A nanobody against a carrier domain-containing protein from Paenibacillaceae

The surface covered by the nanobody was a largely helical face of a Paenibacillaceae carrier domain-containing protein, where valine and methionine side chains lay beside polar residues and a loop bearing aromatic and acidic groups.

Target sequence: METIQTEQQIQSFLKDRICELLERPGLSEELTIDTQLSEVGMDSVMLVNLMVHIEQHYQIFYEDDELLAENFATIQIITDKIQEKLGLGD

Starting nanobody: QVQLQESGGGLVQPGGSLRLSCAASGTTSDDYVLGWYRQAPGKERELVASIIFVPVPLYAESVEGRFTISRDNVKNTLYLQMNSLKPEDTAMYYCRDYLSASWGQGTQVTVSS

Modelled complex:
């Protein structure tokens, strides 16, 4: 499963990792792709943690200028960047 | 300004071992978020291993079971123990501090018979 991923698979992966980082397993039922992650308690260290999980899972690399908080504001924004890096932007 | 200094690279035969070090300095903070990356010629930099404040290390699948990341908080030094080295591990290895967006100069690891 290290090749092409569906948008839904990416979003599910992100929801699971975010709930683990926040230690709030019940949050997954309340997260939407447009939920502002800063409003549910994600801080900068948690965002780095999430980014490293993404790099590991999808075998992609984030440049230093891609680590801006605006690039991690919502699940949809993160999903779009992952798809771009994987070449899935159709 | 954080400064990162890698060491421990070298030439080694397949199946061999090396231990890389990354010494962090240039701030009074002990809260470095450090990871190891590598870059082979003509390739993009890739994650090798990362250690985060929450203490579950992450490894690239290609190195899991062979490499071990650790940190000495007294010396502010990040280590990468590399065992069972393969030719495909040949690369420049870089230390990264995520919070300061800093990189070390790199240390070359060459695995060749």
């Amino acid at each position: 499963m290290e090749t092409i991923q569906t948008e839904q698979q990416i979003q599910s992966f992100l929801k699971d990792r975010i709930c683990e980082l926040l230690e709030r397993p019940g949050l997954s039922e309340e997260l939407t792709i447009d939920t502002q992650l800063s409003e549910v308690g994600m801080d900068s260290v948690m965002l780095v943690n999430l980014m490293v999980h993404i790099e590991q899972h999808y075998q992609i690399f984030y440049e230093d200028d891609e680590l801006l908080a605006e690039n991690f504001a919502t699940i949809q924004i993160i999903t779009d960047k992952i798809q771009e890096k994987l070449g899935l932007g159709d | 300004q954080v400064q990162l200094q890698e060491s421990g690279g070298g030439l080694v035969q397949p199946g061999g071992s090396l231990r890389l070090s990354c010494a962090a300095s240039g701030t009074t903070s002990d809260d470095y978020v450090l990871g190891w990356y590598r870059q082979a010629p003509g390739k993009e930099r890739e994650l090798v291993a990362s250690i985060i404040f929450v203490p579950v290390p992450l490894y690239a699948e290609s190195v899991e079971g062979r490499f071990t990341i650790s940190r000495d908080n007294v010396k502010n030094t990040l280590y990468l123990q590399m065992n069972s080295l393969k030719p495909e591990d040949t690369a420049m290895y870089y230390c990264r501090d995520y919070l300061s967006a800093s990189w070390g100069q790199g240390t070359q690891v060459t695995v060749s018979s």

All structures were computed, and each change's effect was inferred from the predicted interface rather than measured. Numbering is sequential along each chain and follows no antibody convention. Every round made substitutions in the best binder so far, called the working design.

Round 1 made Ile52Val+Ala101Leu. Binder Ile52, in CDR2, had rested on target Asn49, and Ala101, in CDR3, on target Asp64. Applied to the starting nanobody, the pair was predicted to favor binding and became the working design. The valine kept its contact, while the leucine also reached target Leu67, a plausible hydrophobic gain, though neither substitution was tested alone.

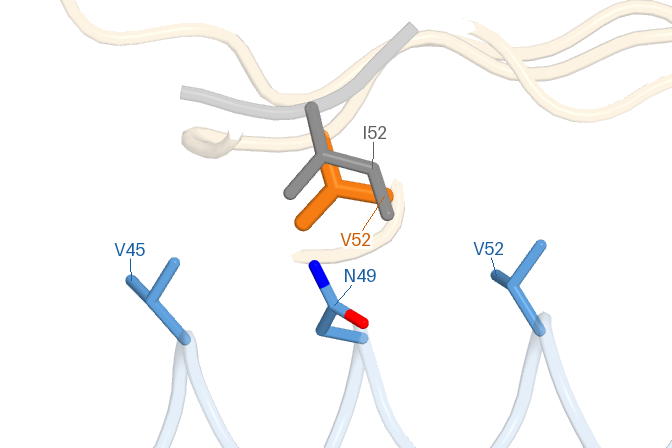
Ile52Val near target Val45, Asn49 and Val52, with the old side chain gray, the new one orange and target residues blue. Each close-up shows one of several predicted models, with close polar atoms joined by dashes; a bond that most other predictions lack is treated as absent in the text.

Round 2 tried Tyr59Val+Arg96Tyr. Binder Tyr59, in CDR2, had made a backbone hydrogen bond to target Gln56. Arg96, in CDR3, had formed salt bridges with target Glu55 and Asp64 and hydrogen-bonded to the backbone of target Tyr62. The model indicated greatly impaired binding. No reliable pose emerged, possibly because tyrosine cannot supply a positive charge to that acidic patch.

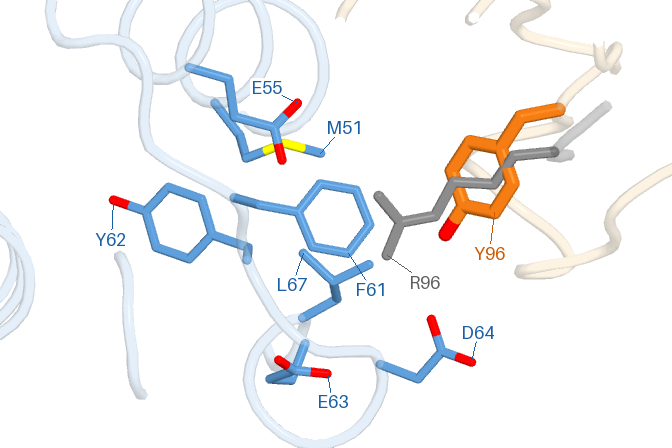
Arg96Tyr among target Met51, Glu55, Phe61, Tyr62, Glu63, Asp64 and Leu67.

Round 3 examined Ser50Pro+Tyr59Phe in CDR2, where the serine had grazed target Val52 and the tyrosine's backbone had bonded to target Gln56. The predicted call was sharply reduced binding. The nanobody could not be placed with confidence; proline may have distorted its strand.

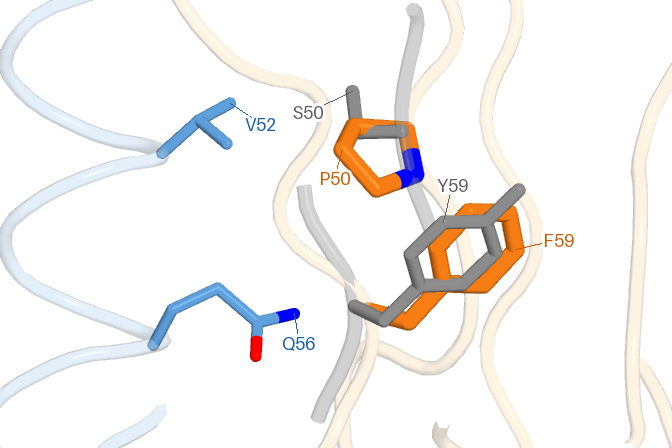
Ser50Pro+Tyr59Phe beside target Val52 and Gln56.

Round 4 introduced Arg96Ser+Tyr98Glu, replacing the salt-bridging arginine and a CDR3 ring that had covered target Val48, Met51 and Val52. The direction of predicted binding was steeply downward. No dependable interface remained, but losing a cation and adding an acid probably suited neither the acidic nor the nonpolar patch.

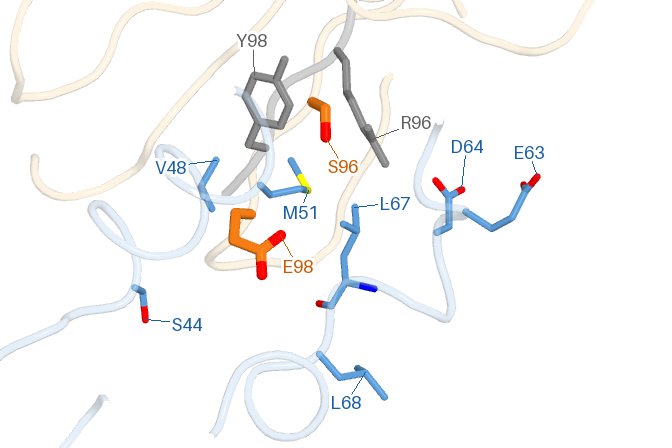
Arg96Ser+Tyr98Glu near target Val48, Met51, Asp64 and Leu67.

Round 5 made Val52Leu+Tyr98Asn. The binder's valine had touched target Asn49, and its tyrosine the nonpolar patch. The modelled complex was likely looser than with the working design. The leucine added target Val52 and His53, and binder Val33 settled on target Val48, but the asparagine missed target Val52. Binder Arg96 lost target Glu55 and Tyr62, and binder Leu101 lost target Asp64, suggesting a less well seated CDR3.

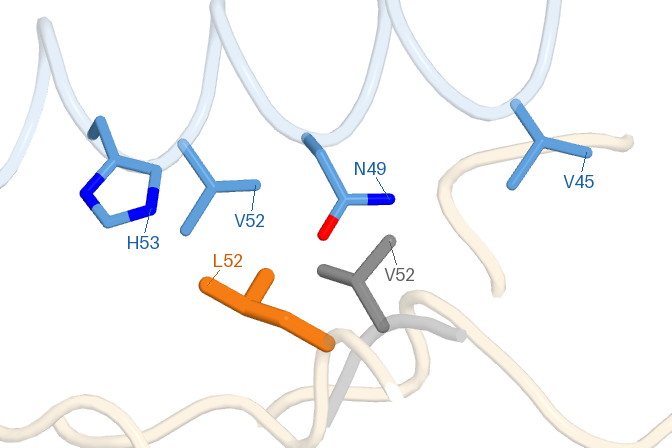
Val52Leu near target Val45, Asn49, Val52 and His53.

Round 6 tried Val52Trp+Val54His in CDR2, where the first valine had rested on target Asn49 and the second had brushed it. Applied to the working design, the pair was predicted to disfavor binding. The tryptophan spread across target Val48, Asn49 and Val52, the histidine found no lasting partner, and binder Arg96 lost its bridge to target Glu55. Added bulk may have shifted the nanobody.

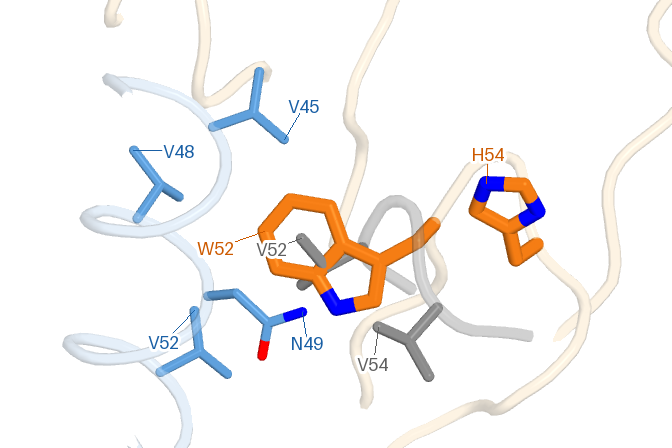
Val52Trp+Val54His near target Val45, Val48, Asn49 and Val52.

Round 7 introduced Val33Arg+Val52Ile. Binder Val33, in CDR1, had skimmed target Val48, and binder Val52 had met target Asn49. The model indicated essentially unaltered binding, and the working design stayed. The arginine made no stable contact, and the isoleucine added target Val52. That gain perhaps offset binder Arg96 losing target Glu55 and Tyr62, and binder Leu101 losing target Asp64.

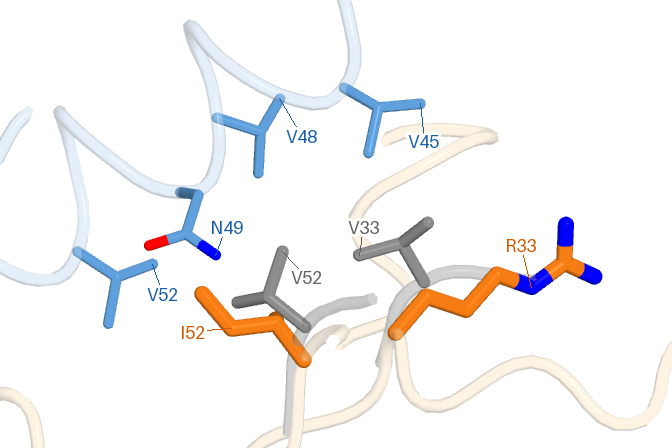
Val33Arg+Val52Ile near target Val45, Val48, Asn49 and Val52.

Round 8 examined Val54Tyr+Leu58Tyr in CDR2. The valine had grazed target Asn49, and the leucine had lain against target Val52 and His53. The prediction was much reduced binding. With no trustworthy pose, crowding by the rings was only a conjecture.

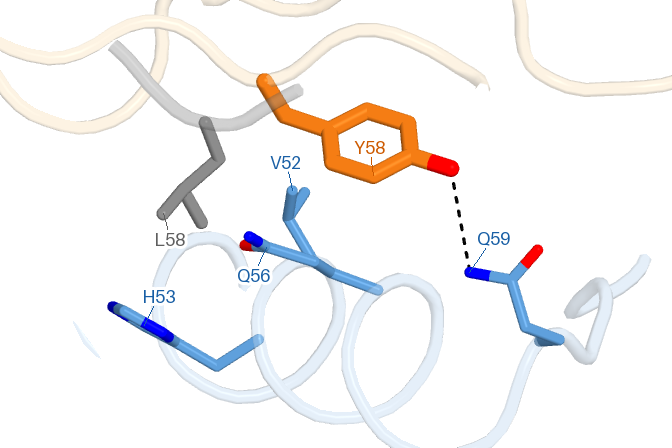
Leu58Tyr beside target Val52, His53, Gln56 and Gln59.

Round 9 made Leu58Ala+Leu99Arg, changing the same leucine and another, in CDR3, that had brushed target Val45. Predicted binding moved downward. The alanine scarcely reached target Val52 and Gln56, and the arginine held no contact, so lost hydrophobic packing was a likely cause.

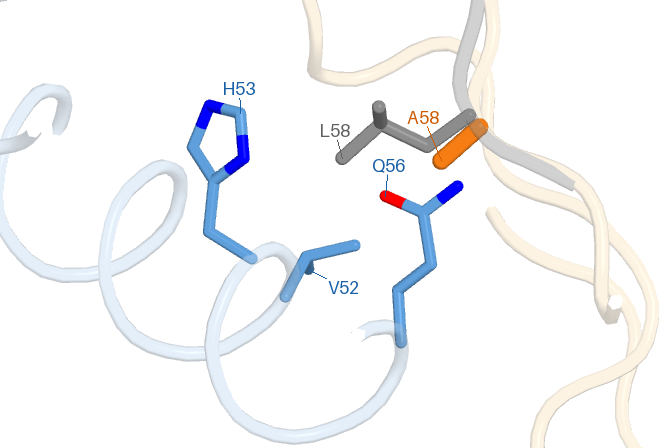
Leu58Ala beside target Val52, His53 and Gln56.

Round 10 tried Tyr59Ser+Leu101Gly. The tyrosine's backbone had bonded to target Gln56, and the leucine had covered target Asp64 and Leu67. The complex was predicted to be far looser. Its geometry was uncertain, but glycine offers no side chain for packing and may have made CDR3 too flexible.

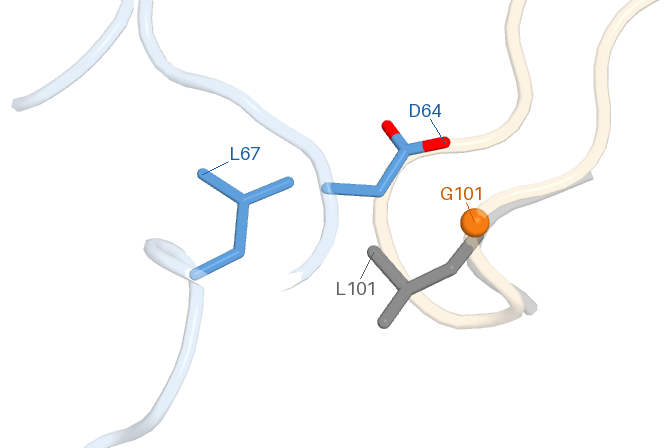
Leu101Gly beside target Asp64 and Leu67.

Round 11 introduced Pro55Thr+Val56Glu at CDR2 positions without persistent target contacts. The pair was computed to favor binding and was carried into the working design. Neither new residue engaged the target steadily, so the contacts did not explain the gain.

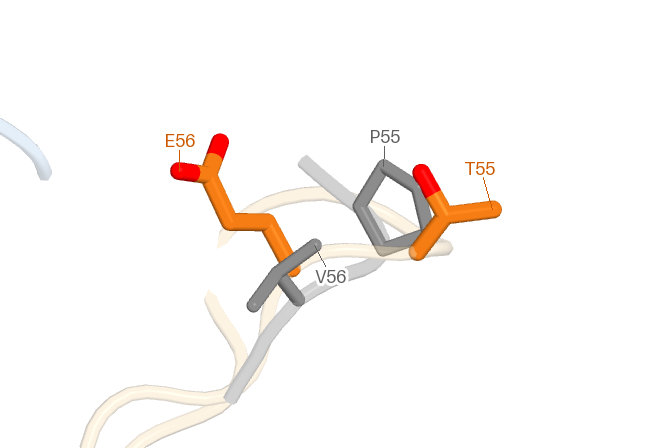
Pro55Thr+Val56Glu, with no target residue close enough to draw.

Round 12 made Leu58His+Tyr98Val. The leucine had touched target Val52, His53 and Gln56, and the tyrosine target Val48, Met51 and Val52. The model indicated severely impaired binding. It found no convincing arrangement, perhaps because a more polar residue and a smaller one together left the helix poorly covered.

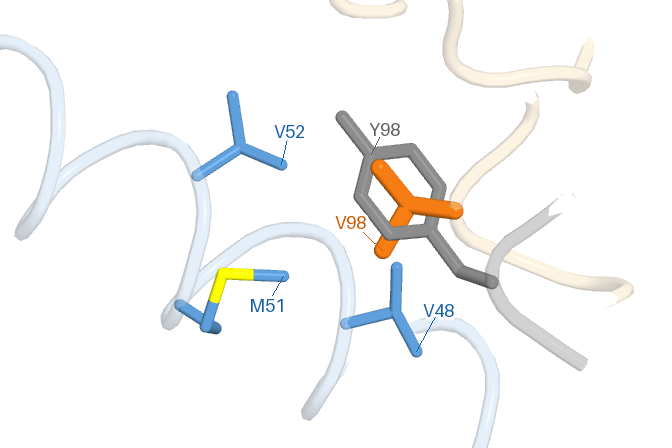
Tyr98Val beside target Val48, Met51 and Val52.

Round 13 examined Ser50Ile+Phe53Tyr in CDR2. The serine by then rested against target Val52, and the phenylalanine against target Val45 and Asn49. The predicted call was greatly reduced binding. No secure pose resulted; either larger side chain might have fitted poorly.

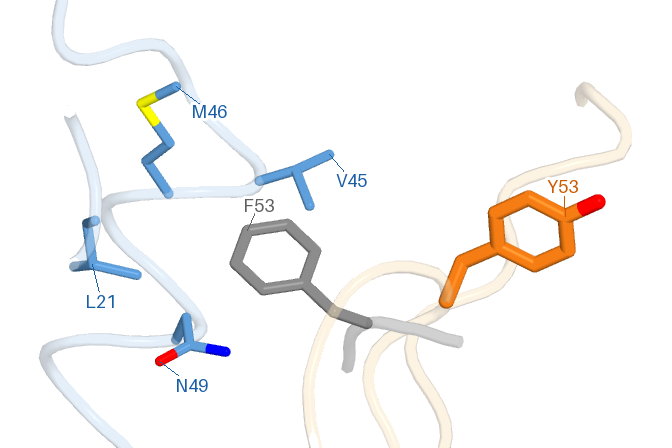
Phe53Tyr, laid onto the earlier design's pose, near target Leu21, Val45, Met46 and Asn49.

Round 14 tried Val52Leu+Arg96Trp. The valine had met target Val48 and Asn49, and the arginine target Glu55, Tyr62 and Asp64. Predicted binding fell steeply. As in the earlier rounds that removed this arginine, the nanobody had no reliable placement, again suggesting a need for its charge.

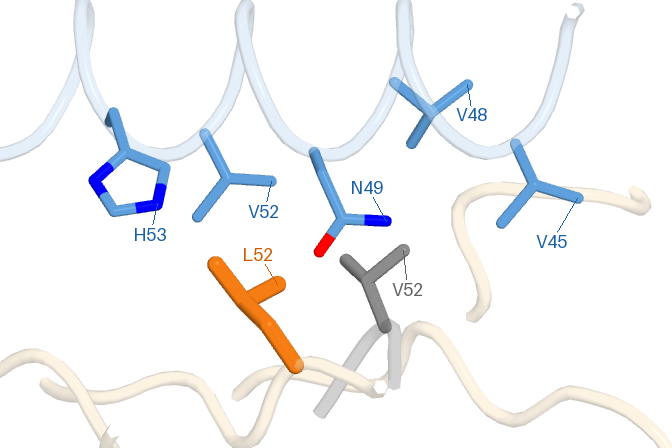
Val52Leu near target Val45, Val48, Asn49, Val52 and His53.

Round 15 introduced Tyr32Ala+Phe53Tyr. Binder Tyr32, in CDR1, had lacked a regular target partner, while the phenylalanine had lain on target Val45 and Asn49. The modelled complex was likely tighter, and both substitutions joined the working design. The alanine made no steady contact and the new tyrosine kept the same partners, leaving the gain unexplained. Tolerance of Phe53Tyr here pointed to Ser50Ile as the likelier difficulty in round 13.

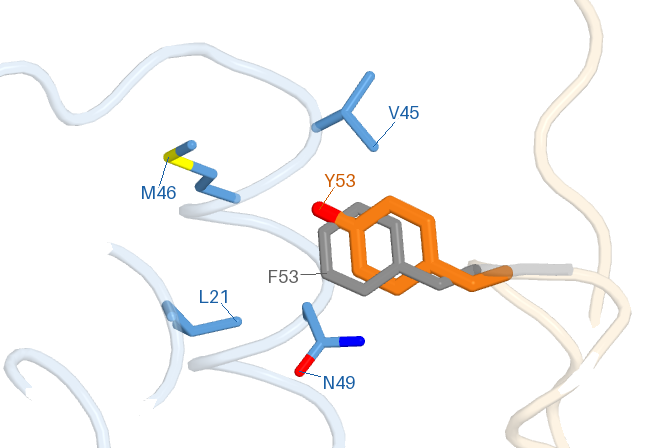
Phe53Tyr near target Leu21, Val45, Met46 and Asn49.

Round 16 made Leu58Met+Leu101Ile. The first leucine had touched target Val52, His53 and Gln56, and the second target Asp64 and Leu67. Applied to the working design, the pair was predicted to disfavor binding. The isoleucine kept both partners and binder Arg96 gained target Phe61, but target Gln56 lost its packing with binder position 58 and its hydrogen bond with binder Tyr59. That edge of the interface had probably loosened.

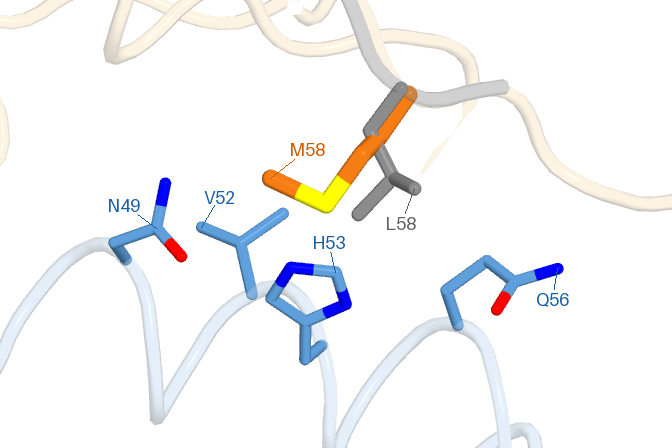
Leu58Met beside target Asn49, Val52, His53 and Gln56.

The best design came from round 15 and carried Tyr32Ala+Ile52Val+Phe53Tyr+Pro55Thr+Val56Glu+Ala101Leu. Its interface was modelled with confidence, and its predicted binding was far better than that of the starting nanobody.

Final sequence: QVQLQESGGGLVQPGGSLRLSCAASGTTSDDAVLGWYRQAPGKERELVASIVYVTEPLYAESVEGRFTISRDNVKNTLYLQMNSLKPEDTAMYYCRDYLSLSWGQGTQVTVSS

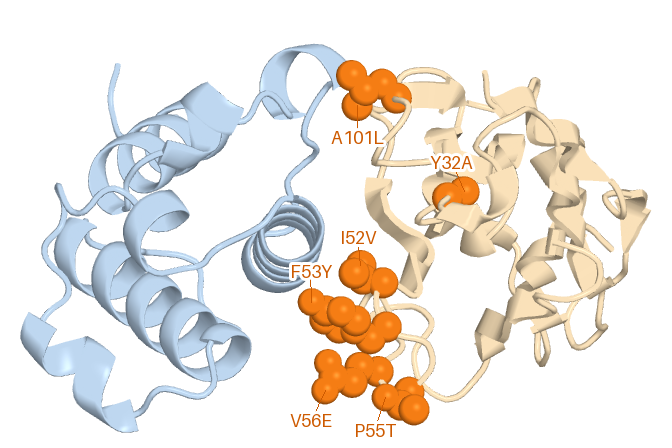
The final complex, with the target pale blue, the binder pale orange and side chains that differ from the start as orange spheres.

The predictions favored a binder that covered the target's nonpolar patch and answered the neighboring acids with a positive charge. Binder Arg96 bridged target Glu55 and Asp64, while the binder's aromatic Tyr98 and Tyr53 and aliphatic Leu58 lay along the helix, and its Leu101 reached target Leu67. The binder's framework residues Tyr37, Glu44, Arg45 and Trp103, never varied, surrounded target Phe61, and its Leu47 and Tyr59 backbone met target Gln56.

Since substitutions came in pairs, individual preferences remained inferences. On the binder, the predictions favored a small serine at 50, valine or isoleucine at 52, leucine at 58 and 101, and the peripheral Ala32, Thr55 and Glu56. They went against every design that replaced Ser50, Leu58, Tyr59, Arg96 or Tyr98, or put leucine or tryptophan at 52, even when the larger side chain touched more of the target.